Target, a type II toxin-antitoxin system RatA family toxin from Parvibaculaceae: MRNFHTTYRMPYGADEMFALAADIETYPEFVPLCEKATVHSRSDEGEGREFLEASLVVGYAQLGIHETFVSDVTLDPAGRHIHVFSNKGPVKHLETNWYFHDLDDGSSEIEFAVTYRMRHMPLQLVVGMMFEKAFEKIANAFRARANALYGEHPELGQEATA

Starting design, a minibinder of 94 residues: MEIIEELIVKSDQNELFLKVLETLANSGVKIRKIEYDEEEGKFIFYFSIKDKGKIPSGIVEIIKEGDKVKVKIKVSKNKKAEKIKEKVIEAVRQ

The site on the target is largely nonpolar. It comprises the helical residues M121, P122, L125, V126, M129 and K133, together with a second segment around Q62 and L63. Nothing here is measured in a laboratory: the structures are predicted, and each effect is judged from a computed score of the interface.

In the starting design, the binder's first helix lays N14, F17, L18 and E22 along the target's P122 to M129 stretch, and E22 forms a salt bridge with target K133. From the same helix, L21 touches target L63 and A25 makes a backbone hydrogen bond to target Q62. The binder's sheet supplies I31 against target L63, I34 against target P122, and Y36 and F43 around target M121 and P122. Each mutant is made from, and compared with, the best design at that point, called the baseline.

F17Y is predicted to impair binding severely. In the baseline, this phenylalanine of the binder's first helix rests against target P122, L125 and V126. With tyrosine, the binder cannot be placed reliably, so there are no new contacts to read. The substitution adds only a hydroxyl, and a likely explanation is that this nonpolar patch offers it neither room nor a hydrogen-bonding partner. F17 is retained.

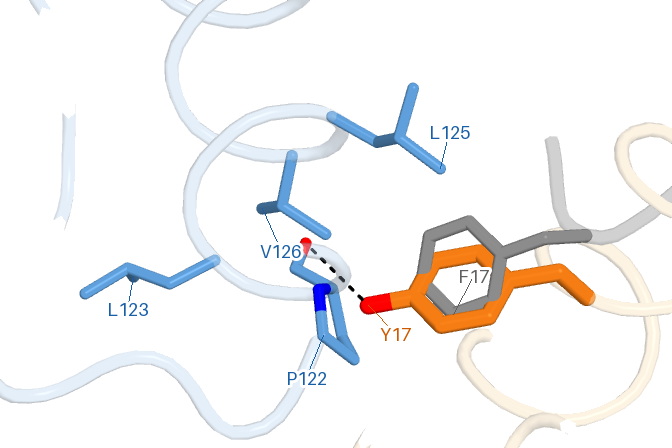
F17Y beside target P122, L123, L125 and V126, with the old side chain in gray, the new one in orange and the target's residues in blue. These views use one predicted model apiece and draw its polar contacts as dashes; the text counts only contacts that most of the models share.

F43M is inferior by the score. F43 projects from the binder's third strand onto target M121, P122 and L125, whereas the methionine mutant has no dependable docked arrangement. Methionine is still hydrophobic, but it is narrower and more flexible, and it probably cannot cover these three residues as a flat, rigid ring does. The baseline is unchanged.

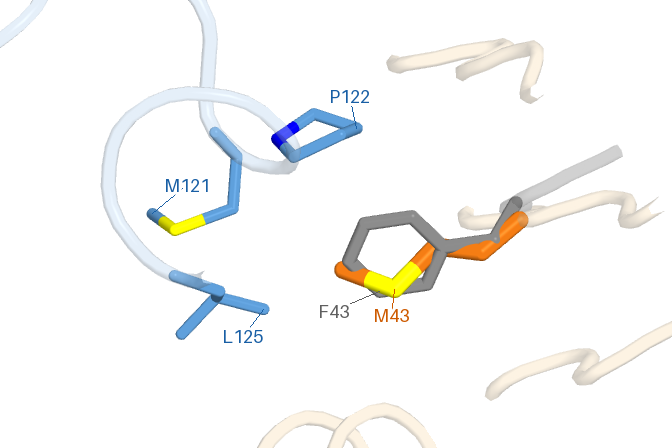
F43M with target M121, P122 and L125.

L21Q is predicted to be very harmful. The leucine, on the binder's first helix, lies against target L63, and with glutamine the position of the binder becomes uncertain. A polar amide gives up its hydrogen bonds to water when buried, and a leucine side chain on the target can offer none in return. That cost plausibly accounts for the result, and the substitution is dropped.

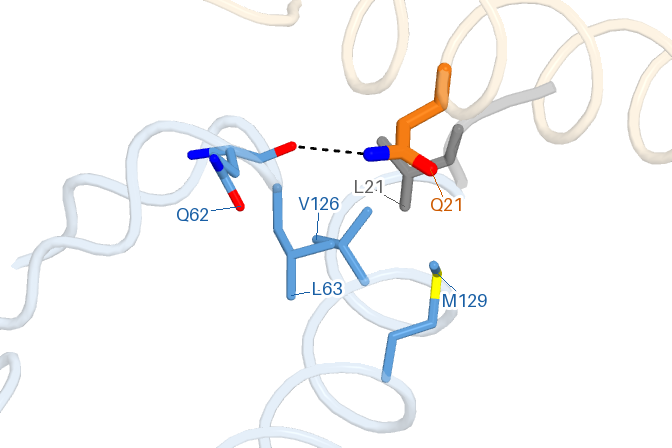
L21Q among target Q62, L63, V126 and M129.

S76E is predicted to be harmless, though it brings no benefit. The position lies in a binder loop, and neither serine nor glutamate makes lasting contact with the target, so the added charge has no evident partner. Elsewhere, the mutant shows a new hydrogen bond between the backbones of binder I31 and target Q62, with no accompanying change in outcome. S76 stays.

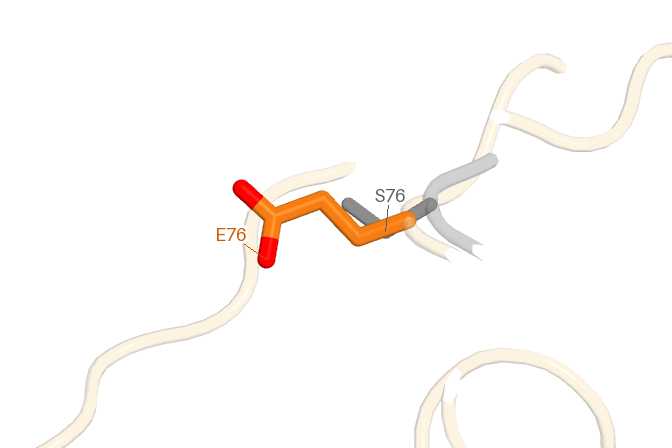
S76E, with no target residue near enough to be drawn.

With F17L, predicted binding falls sharply. The ring's contacts with target P122, L125 and V126 give way to a complex that cannot be modelled with confidence. Leucine is nonpolar, so hydrophobicity alone appears insufficient here. Taken with the tyrosine mutant, the result suggests that the patch needs a broad aromatic surface without a polar tip. The baseline keeps its phenylalanine.

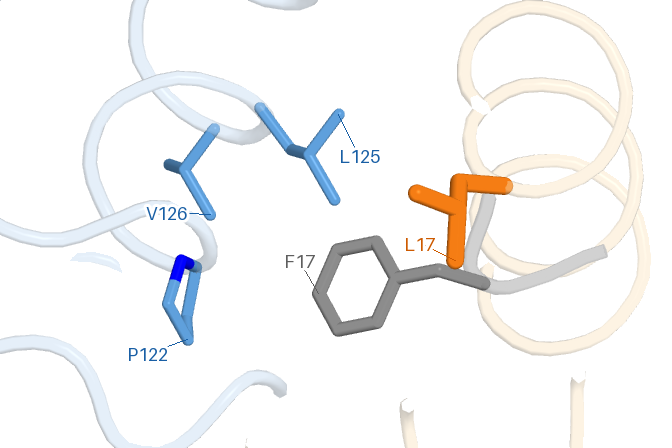
F17L with target P122, L125 and V126.

I34M is predicted to improve binding. On the binder's second strand, isoleucine touches only target P122, while methionine keeps that contact and also reaches target I65. Its longer, unbranched side chain seems able to span the gap between the two segments of the site, adding nonpolar contact where isoleucine falls short. I34M enters the baseline.

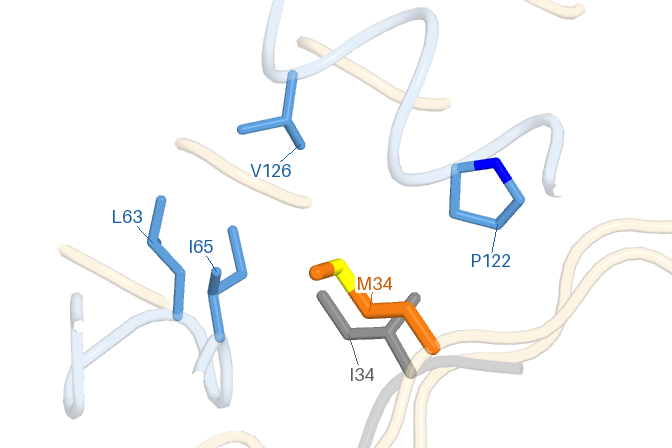
I34M with target L63, I65, P122 and V126.

K30P leaves the score essentially level. The lysine, on the binder's second strand, only grazes target A61, and the proline similarly brushes target Q62. Proline removes both a positive charge and a backbone NH, and neither seems to matter much at this edge of the interface. The substitution is not carried forward.

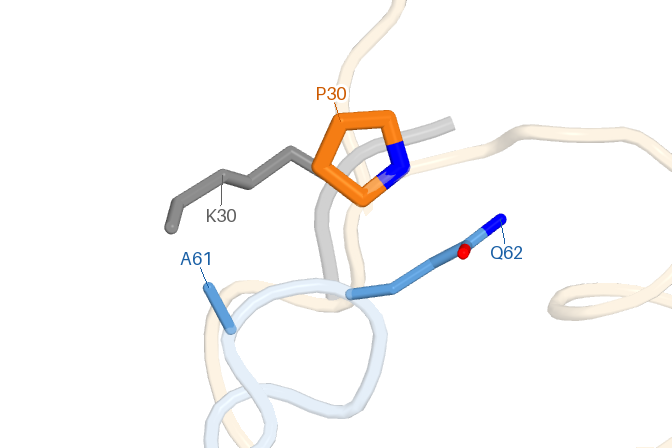
K30P next to target A61 and Q62.

L21V is superior by the score. In the current baseline, binder L21 contacts target L63 and M129, and valine keeps both partners. The new contact arises elsewhere, as binder M34 now meets target L63. One interpretation is that a shorter side chain lets the surfaces settle together around L63 while remaining nonpolar, unlike the glutamine tried earlier. The baseline becomes I34M+L21V.

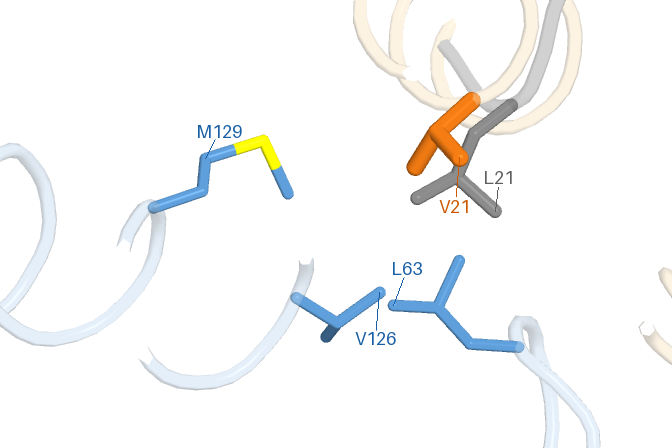
L21V with target L63, V126 and M129.

I31S brings a large loss of predicted binding. In this baseline, I31 of the binder's second strand has two roles: its backbone hydrogen-bonds to the backbones of target Q62 and G64, and its side chain lies against target L63. Serine has none of these contacts and instead forms a backbone hydrogen bond with target A61. Binder M34 also loses target L63 and I65. A nonpolar side chain at position 31 therefore seems to hold the backbone pairing in place, and a small polar one may let this whole edge slip. I31 is retained.

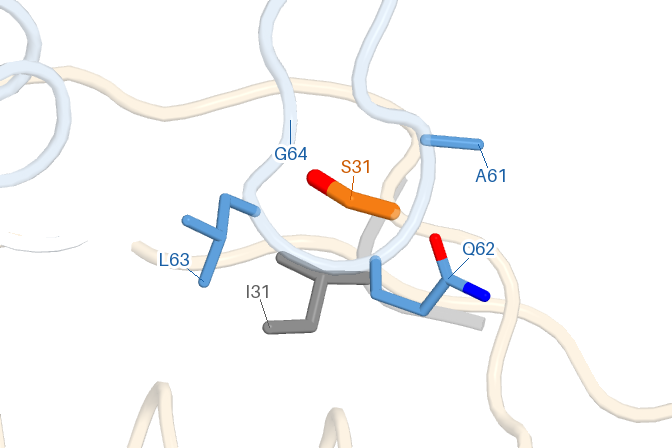
I31S with target A61, Q62, L63 and G64.

V29P is predicted to be neutral. Valine and proline alike make only glancing contact with target Q62 from this binder loop, and loops often accommodate proline's restricted backbone. Binder M34 recovers its contact with target P122, which is absent from the I34M+L21V model, but this brings no clear gain. The baseline stands.

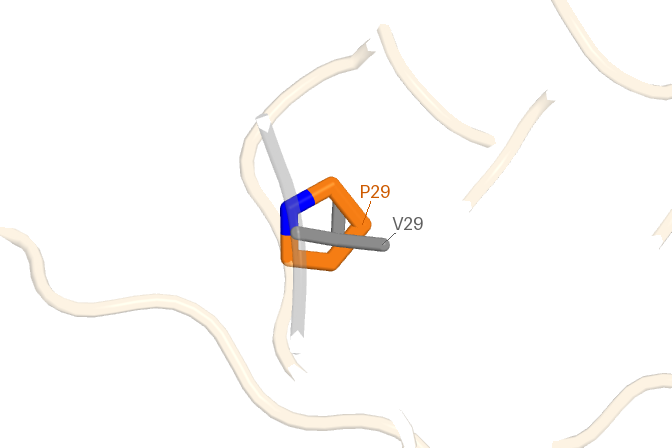
V29P, shown without target residues because none lies close enough.

K30P, now made on I34M+L21V, again has no appreciable effect on the score. Binder K30 lightly touches target A61 and Q62, and proline keeps only the faint contact with Q62. The agreement across two backgrounds suggests that the lysine side chain contributes little to the interface. It remains in the baseline, since proline offers no advantage.

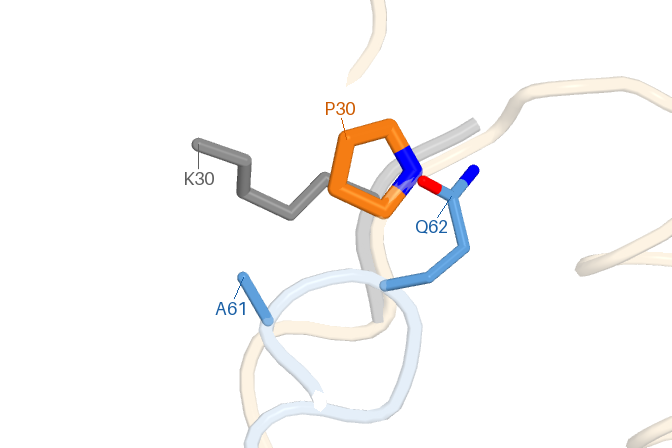
K30P on the I34M+L21V background, with target A61 and Q62.

N14E is predicted to be neither helpful nor harmful. The asparagine, early in the binder's first helix, contacts target L125. Glutamate preserves that contact and adds a salt bridge to target R2, and binder M34 again picks up target P122. The added contacts do not translate into a better outcome, possibly because a charge pair at the rim of an interface gains little over the same charges surrounded by water. N14E is not adopted.

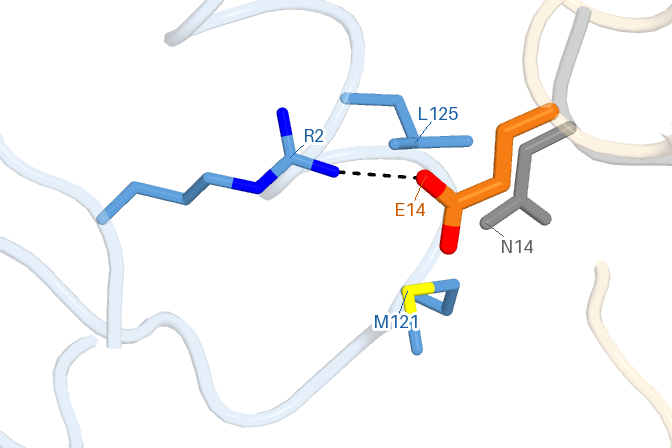
N14E with target R2, M121 and L125.

L18Y is far inferior by the score. Binder L18 sits on the first helix against target L125 and M129, and the tyrosine mutant yields no trustworthy placement on the target. The larger, rigid ring may crowd the two helices apart, or its hydroxyl may be poorly suited to these nonpolar neighbors. This mutant cannot separate size from polarity, and leucine is kept.

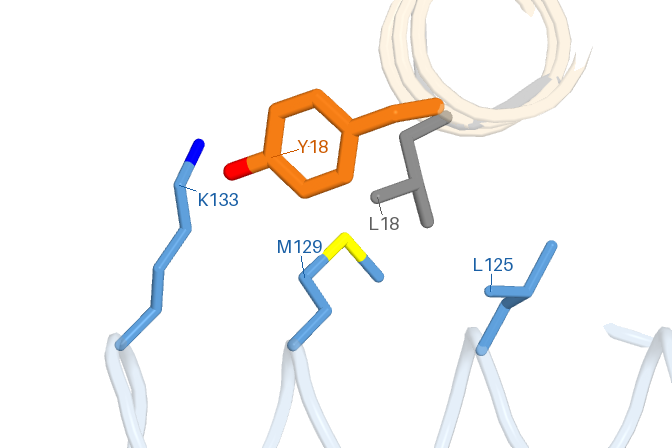
L18Y laid onto the baseline's pose, with target L125, M129 and K133.

F43Q is predicted to impair binding greatly. The binder's phenylalanine covers target M121, P122 and L125, and with glutamine no convincing complex emerges. Like the earlier methionine, glutamine lacks the ring, and it also brings a polar amide to a nonpolar surface. This may explain its steeper fall, although the two mutants start from different baselines. F43 is retained.

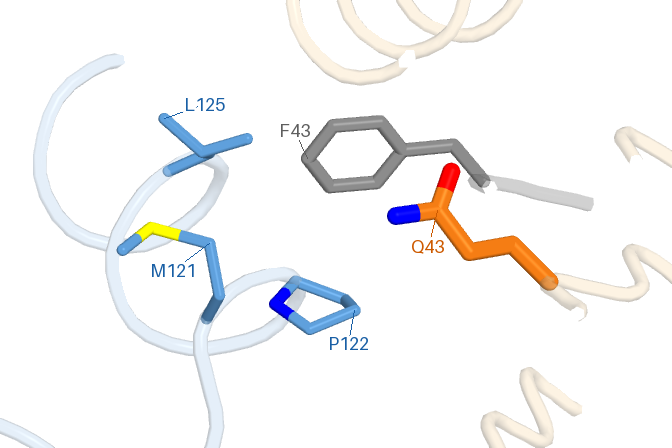
F43Q with target M121, P122 and L125.

A25I leaves predicted binding about the same. The alanine, late in the binder's first helix, makes a backbone hydrogen bond to target Q62. Isoleucine preserves it and adds side-chain contact with target Q62 and L63, while binder M34 gains target P122. However, binder V21 loses target L63, and binder E22 no longer packs against target M129. The extra bulk appears to trade contacts at one turn of the helix for those at the preceding turn. A25 stays.

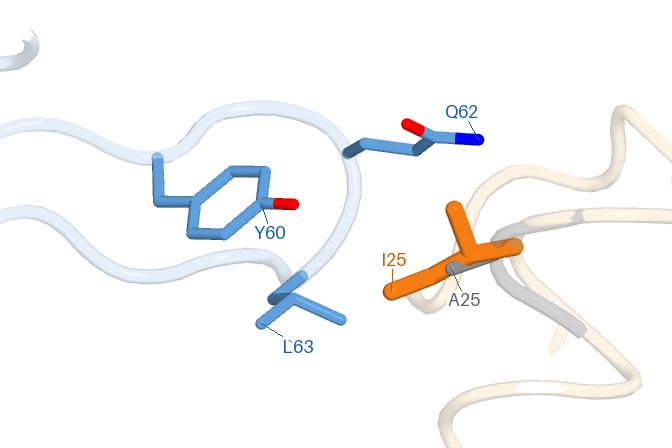
A25I with target Y60, Q62 and L63.

I31V is predicted to be helpful. On the binder's second strand, valine keeps isoleucine's backbone hydrogen bonds to target Q62 and G64 and its contact with target L63, and it also lies against Q62. Binder A25 now meets target L63, and binder M34 regains target P122. Unlike serine, valine remains nonpolar and branched at the beta carbon, which suits a strand, and having one carbon fewer than isoleucine may allow a closer fit. I31V joins the baseline.

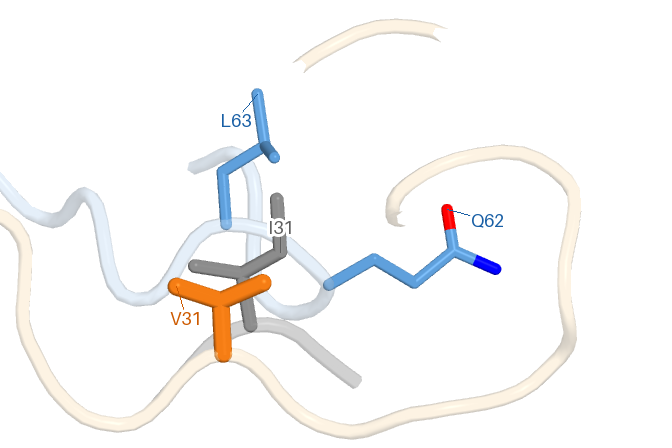
I31V with target Q62 and L63.

The best design is I34M+L21V+I31V, which is far superior to the start by the score and has a confidently predicted interface. Its sequence is: MEIIEELIVKSDQNELFLKVVETLANSGVKVRKMEYDEEEGKFIFYFSIKDKGKIPSGIVEIIKEGDKVKVKIKVSKNKKAEKIKEKVIEAVRQ

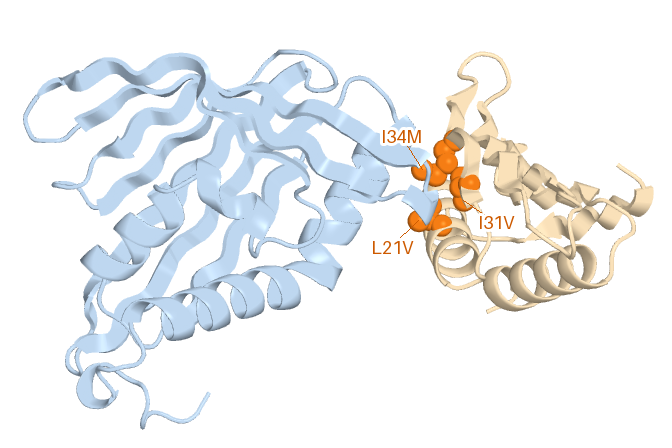
The whole final complex, with the target in pale blue, the binder in pale orange and the side chains that differ from the start as orange spheres.

The predictions favor a binder that covers both segments of the site with closely fitted nonpolar side chains. Against the target's M121 to M129 stretch, they favor phenylalanine at binder positions 17 and 43 and leucine at 18. Around target L63, they favor compact valines at binder positions 21 and 31, with the backbone of 31 paired to target Q62 and G64. A long, flexible methionine at binder position 34 links the two segments by reaching target L63, I65 and P122. Binder Y36, against target M121 and P122, and the salt bridge from binder E22 to target K133 are also present in the final model, but no mutant tests them. The changes to avoid, by these predictions, are polar side chains at binder positions 21, 31 and 43, loss of the ring at 17 or 43, and tyrosine at 17 or 18. The substitutions tried at binder positions 14, 25, 29, 30 and 76 make little computed difference, even where they add contacts.